The target was a bacterial mannose-6-phosphate isomerase of the cupin superfamily, and the site lay mostly on its surface loops. The binder was a nanobody of 121 residues.

Target sequence: MSEAVVSPVQRVRTVPKPWGHEEIFALVEGRFCGKTLHVKAGHSLSLQYHEVKEEVIAVQSGNALVEVGPDATALTELRLGPGDSLHLPPGMVHRVTAIDDLVLLEASTTELDDVVRLEDRYGREGTSAP

Starting nanobody: QVQLQESGGGLEQPGGSLRLSCATSGVNITINRVGWYRQAPGKQRELVATFFKLGRTNYADFVEGRFTISRDNAKNTVYLQMNGLRPEDTAVYYCHAIAKPRGREYYNEYWGQGTQVTVSS

In silico complex, binder last:
């Protein structure tokens, strides 16, 4: 590389959600994505899995209840606090519930539209949007 | 309505083979994955193999390369080829699908009735 060009400084992209918001602070298409998720106390993310997207979530602040398993009838409950990290491979069904105000870090591959949302008894009917 | 019909179970000797079939029926459905679970008496149901919409497959560790999941889109059928059968493979095998009828917002899970596989000891 004879002359390196400094990349333009970008603003972090904020995406509003029924449970709070997310900030996409890194996106290099085809390589990696980094997000911070701000989840209001008592709110849950969708019950979902990814067909190809692989991710790791970590708690920066607050406490999360994470349901995780091969399908919605066989979920295990995990409690994650600051400094805890959980690998969510493709196909793994999961749901994150904020026990208190929660900040999650997410590192993932870049398949941002790869979400399979499952219908559940707690989902969009009761917890996600005031 | 999405319906799953398993077939192909039966009695086999150790080292033998069986091919299970799961036919999926329903009007204007999107299938994101079809897989096989099994449940032996007194045990929890466990994942055996999964075939995802884009062709990726996953297998439980206990499969040890003996089983192969495949899909025939023309017949809306997913197969589990089971080779090298062992007595511990004795179980009811259930087809499982994650699918969404057209016009729906969310995917749902569907289960077949199950097919018995028995491997003599």

Residues are numbered sequentially along each chain, not by an antibody scheme. On the target, the site took in Tyr49 and Glu51, the loop from Pro70 to Thr73, Pro90 and Gly91, and the stretch from Val116 to Glu119. The nanobody met it with all three CDR loops and with framework Tyr37.

Each step tested one mutation on the best design so far, the current lead. Structures and mutation effects alike were inferred from computer predictions, and none was measured.

## Step 1: Asn32→Trp

Asn32, in the nanobody's CDR1, hydrogen-bonded to the target's Tyr49 and Glu51 and lay against Tyr49 and Val116. With tryptophan there, the nanobody was predicted to bind far more weakly. No reliable binding arrangement emerged. The large indole probably could not fit this space while reproducing the amide's hydrogen bonds. The starting design remained the lead.

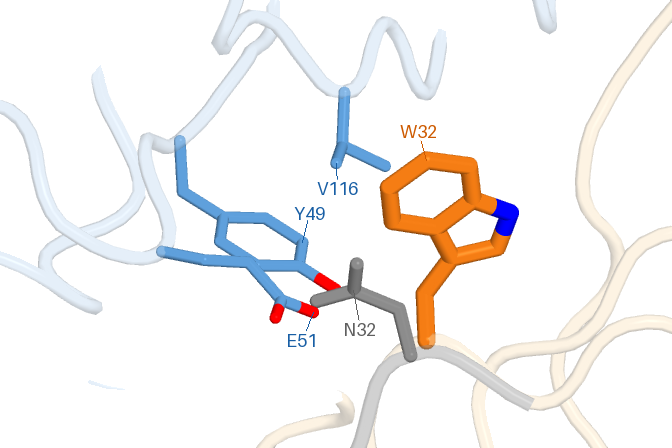
Asn32→Trp near Tyr49, Glu51 and Val116, with the old side chain in gray, the new one in orange and target residues in blue. In every panel, a dashed line is a polar contact in that particular model; some don't hold up in repeat predictions, and the text doesn't count them.

## Step 2: Pro101→Tyr

Pro101, in CDR3, had no lasting contact with the target. The tyrosine variant was predicted to bind more tightly and became the current lead. Tyrosine made no consistent contact either, so the contacts did not explain the gain. Proline restricts the backbone, and replacing it may have let the loop settle differently.

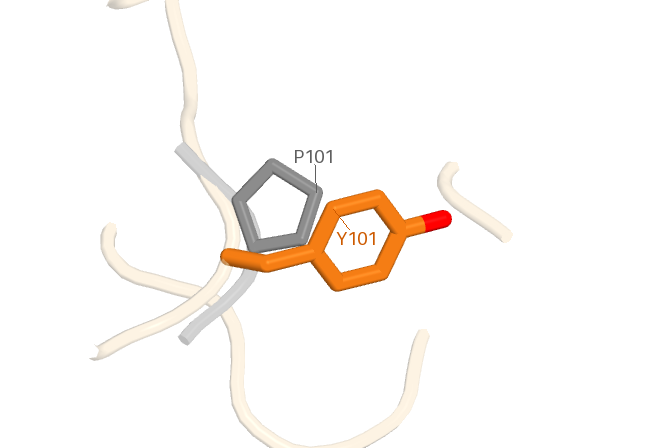
Pro101→Tyr, with no target residue near enough to draw.

## Step 3: Ile98→Glu

Ile98, in CDR3, rested against the target's Tyr49 and Leu118. Glutamate made the predicted binding far weaker, and the mutation was dropped. The variant could not be placed on the target with confidence. A carboxylate between an aromatic ring and a leucine would give up water with little in return, a likely source of the penalty.

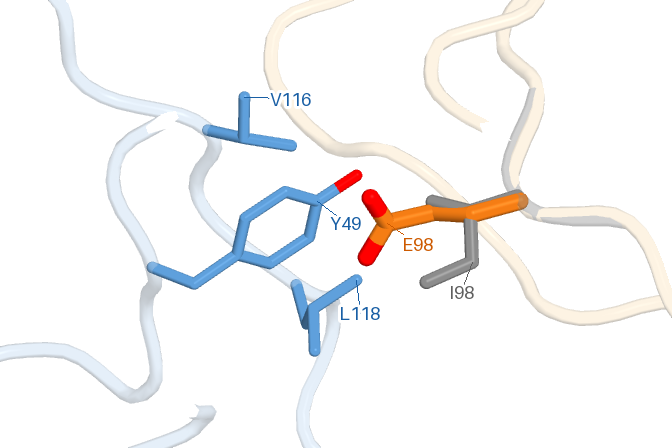
Ile98→Glu overlaid on the earlier pose, near the target's Tyr49, Val116 and Leu118.

## Step 4: Arg56→Tyr

In the current lead, Arg56 of CDR2 lay against the target's Pro90 and hydrogen-bonded to its backbone. The tyrosine variant was predicted to bind far more weakly and was discarded. Its position on the target was uncertain. Arginine's long, flexible side chain can carry hydrogen-bond donors to a backbone carbonyl, which a rigid ring may have been unable to reach.

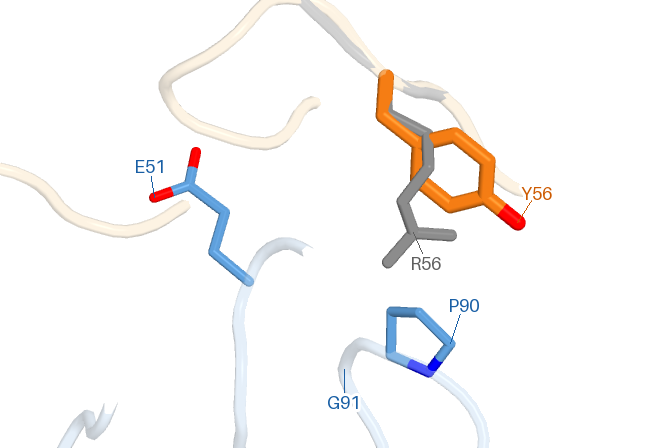
Arg56→Tyr overlaid on the earlier pose, near the target's Glu51, Pro90 and Gly91.

## Step 5: Arg33→Met

Arg33, in CDR1, leaned on the target's Tyr49 and hydrogen-bonded to the backbone at Pro70 and Gly91. Far weaker binding was predicted with methionine, so arginine stayed. No dependable model of the complex resulted. Methionine resembles arginine's nonpolar stem but donates no side-chain hydrogen bonds, which suggested that the guanidinium group helped hold the nanobody against these loops.

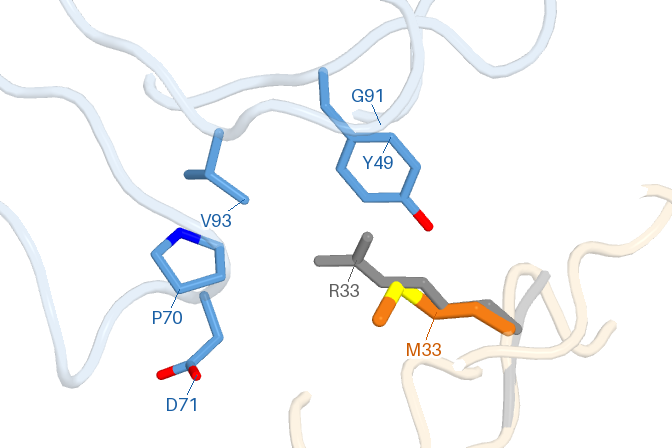
Arg33→Met overlaid on the earlier pose, near the target's Tyr49, Pro70, Asp71, Gly91 and Val93.

## Step 6: Lys53→Arg

Lys53, in CDR2, used its backbone to hydrogen-bond to the target's Glu51. Arginine left predicted binding about the same, and the lead was unchanged.

Arg53 formed a salt bridge with Glu51, and the nanobody's Asn32 also came to rest against that glutamate. However, neighboring Leu54 lost both its backbone hydrogen bond and its packing there. The gains and losses may have canceled, so a new salt bridge is best judged alongside what shifts around it.

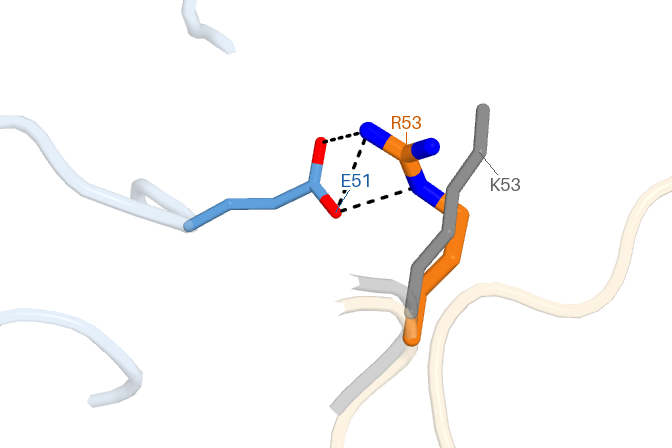
Lys53→Arg beside the target's Glu51.

## Step 7: Leu54→Thr

Leu54, in CDR2, touched the target's Glu51 and hydrogen-bonded to it through the backbone. The threonine variant was predicted to bind about as tightly as the current lead and was not adopted. Thr54 still lay against Glu51, though the hydrogen bond was gone. Neither that bond nor leucine's full bulk appeared essential.

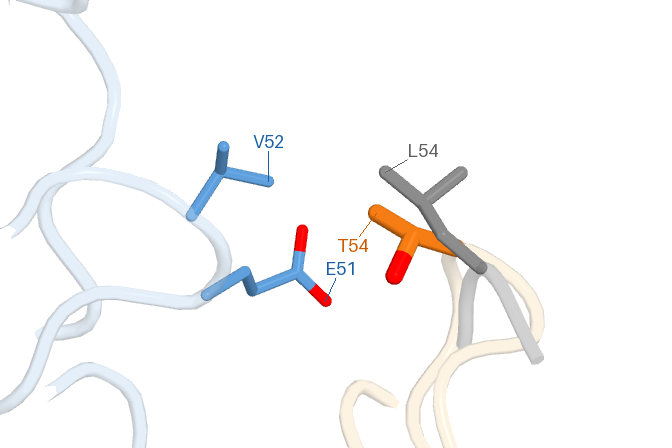
Leu54→Thr near the target's Glu51 and Val52.

## Step 8: Tyr106→Asn

Tyr106, in CDR3, lay along the target's Arg117, Leu118 and Glu119. With asparagine, predicted binding hardly changed, and tyrosine was kept.

Asn106 no longer reached Arg117, but it still touched Leu118 and Glu119 and added a hydrogen bond to Glu119. Elsewhere, the nanobody's Phe52 met the target's Tyr49. These additions plausibly made up for the missing ring.

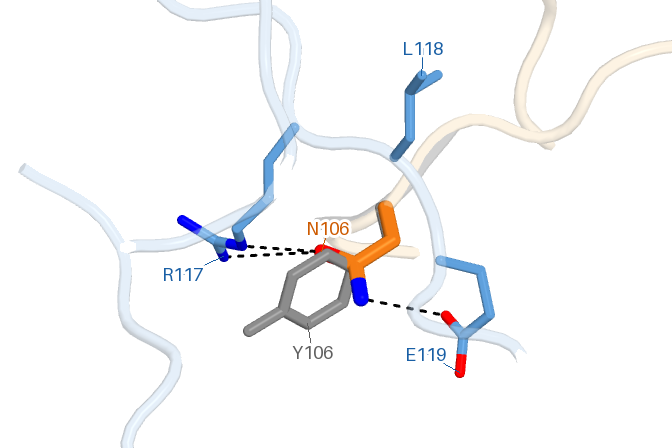
Tyr106→Asn beside the target's Arg117, Leu118 and Glu119.

## Step 9: Lys53→Glu

This mutation reversed the charge of Lys53, whose backbone bonded to the target's Glu51. The variant was predicted to bind more weakly and was set aside. The backbone hydrogen bond survived, but the new carboxylate sat close to that of Glu51. Repulsion was the likely cause, consistent with the tolerance for positively charged arginine here.

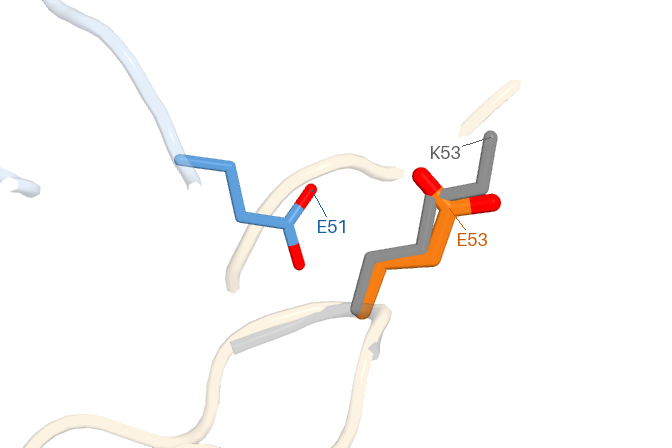
Lys53→Glu beside the target's Glu51.

## Step 10: Asn32→His

Histidine was tried in place of Asn32, the CDR1 residue that bonded to the target's Tyr49 and Glu51 and touched Val116. Binding was predicted to be essentially unchanged, so asparagine remained.

His32 preserved those interactions and also pressed against Glu51. In the nanobody's CDR2, Phe52 gained contact with the target's Tyr49, while Lys53 lost its backbone bond to Glu51. Compared with tryptophan, the compact imidazole seemed a much closer match for asparagine in size and hydrogen bonding.

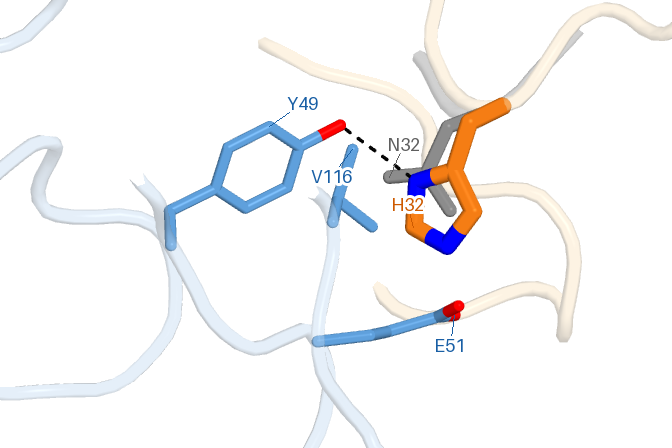
Asn32→His near the target's Tyr49, Glu51 and Val116.

## Step 11: Tyr106→Arg

Arginine replaced Tyr106, whose contacts ran from the target's Arg117 to Glu119. The result was weaker predicted binding, and the current lead stood.

Arg106 touched only Leu118 and formed no salt bridge with Glu119. The nanobody's Tyr107 lost its backbone hydrogen bond to Glu119, and Asn108 lost its bond to the same residue. Since asparagine had been tolerated, losing the ring was an unlikely explanation on its own. A long, positive side chain near the target's Arg117 may instead have unsettled this part of CDR3.

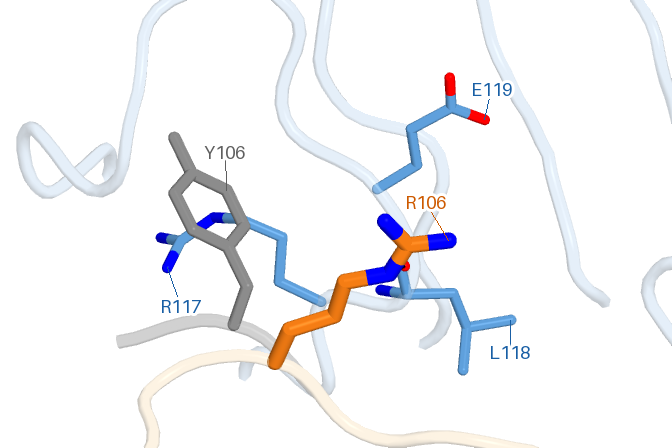
Tyr106→Arg beside the target's Arg117, Leu118 and Glu119.

## Step 12: Phe52→Tyr

Phe52, in CDR2, rested on the target's Gly91 in the current lead. Adding a hydroxyl produced a nanobody predicted to bind more tightly, and it took over as the lead.

Tyr52 kept the Gly91 contact and also touched Tyr49 and Glu51. No new hydrogen bond appeared, so the benefit may have come from a snugger fit, with the hydroxyl well suited to the partly polar surroundings.

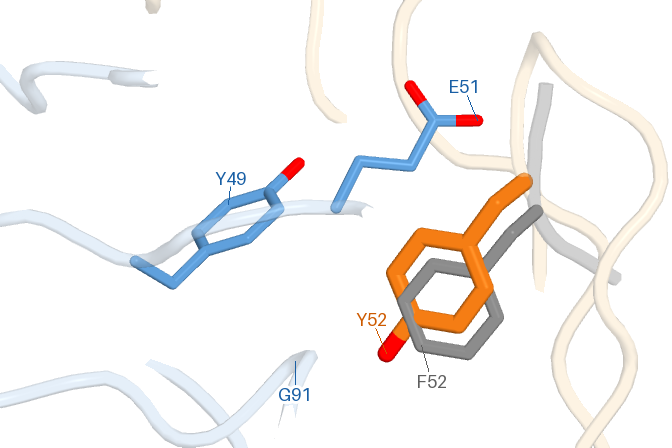
Phe52→Tyr near the target's Tyr49, Glu51 and Gly91.

## Step 13: Asn108→Ser

Asn108, in CDR3, hydrogen-bonded to the target's Glu119. Serine made no real difference to predicted binding and was not carried forward. The shorter side chain had no persistent contact with the target. The asparagine's bond therefore seemed to contribute little by itself, perhaps because water could readily take its place.

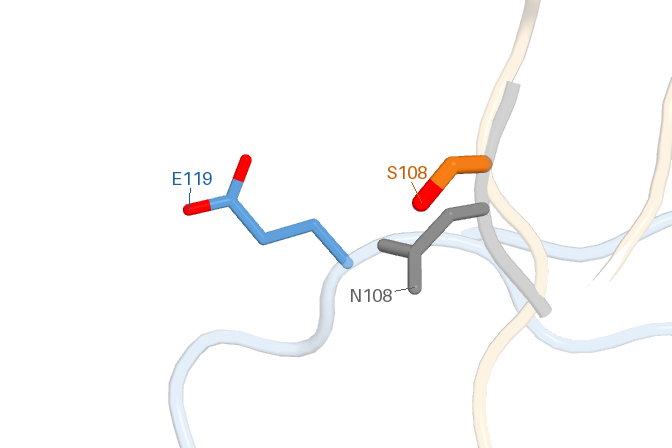
Asn108→Ser beside the target's Glu119.

## Step 14: Glu109→Ile

Glu109, in CDR3, lay against the target's Asp71 and Ala72 and hydrogen-bonded to the Ala72 backbone, with its negative charge close to that of Asp71. The isoleucine variant was predicted to bind more weakly, so glutamate was retained.

Ile109 only grazed the target's Ala72 and Thr127. The nanobody shifted on the target, and its Asn108 lost the bond to Glu119. Glutamate's hydrogen bond and fit apparently mattered more than any relief from charge repulsion.

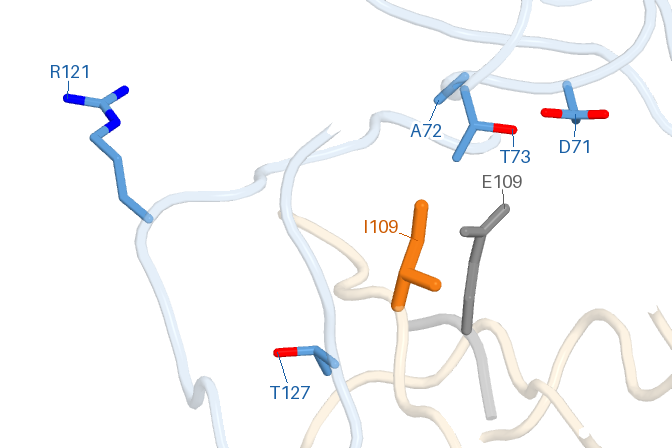
Glu109→Ile near the target's Asp71, Ala72, Thr73, Arg121 and Thr127.

## Step 15: Ile98→Val

Valine shortened Ile98, which touched the target's Tyr49 and Leu118, by one carbon. Tighter binding was predicted, and this variant became the current lead.

Val98 stayed against Tyr49 but no longer reached Leu118, so added contact could not account for the improvement. The smaller side chain may have eased crowding while remaining nonpolar, unlike the glutamate tried earlier.

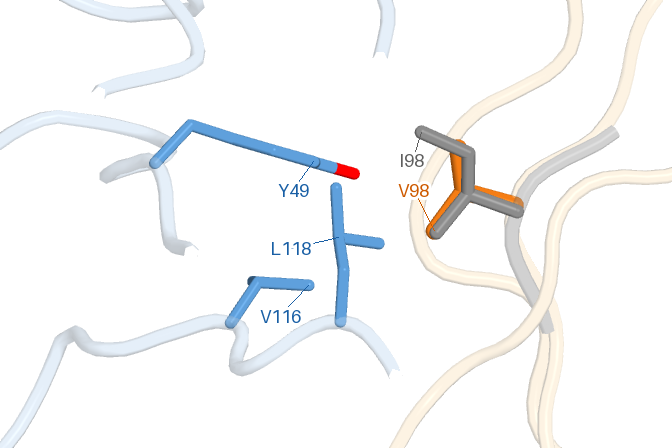
Ile98→Val near the target's Tyr49, Val116 and Leu118.

## Step 16: Lys53→Tyr

Tyrosine was substituted for Lys53, which still bonded to the target's Glu51 through its backbone. This nanobody was predicted to bind far more weakly and was rejected. It found no well-defined position on the target. Lost positive charge alone seemed insufficient as a reason, because glutamate had done less harm. The stiff, bulky ring may also have disturbed how CDR2 sat against Glu51.

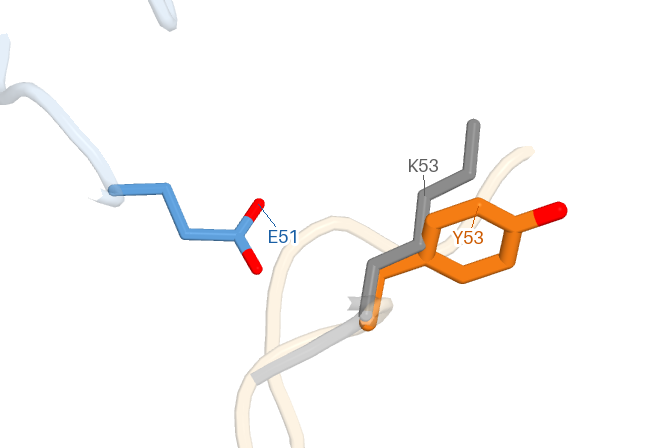
Lys53→Tyr overlaid on the earlier pose, beside the target's Glu51.

## Step 17: Tyr107→Glu

Tyr107, in CDR3, rested on the target's Val116, and its backbone paired with the backbone of Arg117 and Glu119. With glutamate, predicted binding was far weaker, and the lead was kept. The modelled complex was too uncertain to read contacts from. Glutamate could in principle make the same backbone bonds, so the likely problem was trading a ring that covered Val116 for a negative charge near Glu119.

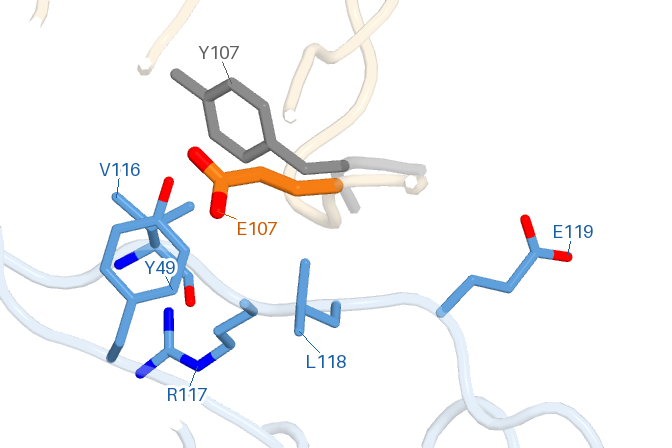
Tyr107→Glu overlaid on the earlier pose, near the target's Tyr49, Val116, Arg117, Leu118 and Glu119.

## What the target favored

The best design overall carried Phe52→Tyr, Ile98→Val and Pro101→Tyr. It was predicted to bind far more tightly than the starting nanobody, with moderate confidence in the modelled interface.

Final nanobody: QVQLQESGGGLEQPGGSLRLSCATSGVNITINRVGWYRQAPGKQRELVATFYKLGRTNYADFVEGRFTISRDNAKNTVYLQMNGLRPEDTAVYYCHAVAKYRGREYYNEYWGQGTQVTVSS

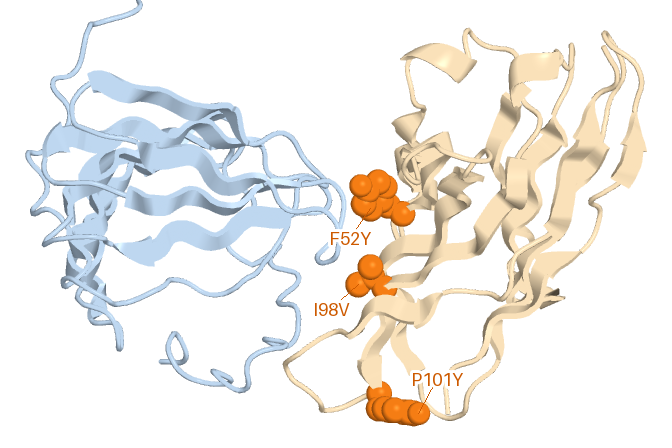
The final complex, with the target in pale blue, the nanobody in pale orange and the side chains that differ from the start as orange spheres.

Around the target's Tyr49 and Glu51, the predictions favored a compact hydrogen-bonding residue at nanobody position 32, either asparagine or histidine, and a small nonpolar one at 98, with valine ahead of isoleucine. Position 53 suited lysine or arginine. Tyrosine was preferred over phenylalanine at 52, where it lay against Glu51 and Gly91 in the final model, though its Tyr49 contact did not persist.

The target's backbone offered further footholds. The predictions favored keeping the nanobody's Arg33 for Pro70 and Gly91, Glu109 for Ala72, and Tyr107 for the stretch from Val116 to Glu119. Arg56 was also favored, although its backbone partner varied between Pro90 and Glu51. Framework Tyr37 and Trp111 touched the target's Asp71 but were not tested.

Positions 54 and 108 tolerated smaller polar residues, as did 106, and tyrosine was favored over proline at 101 without directly engaging the target. The predictions argued against large rings at 32, 53 and 56, negative charge at 53, 98 and 107, arginine at 106, and nonpolar replacements for the hydrogen-bonding side chains at 33 and 109.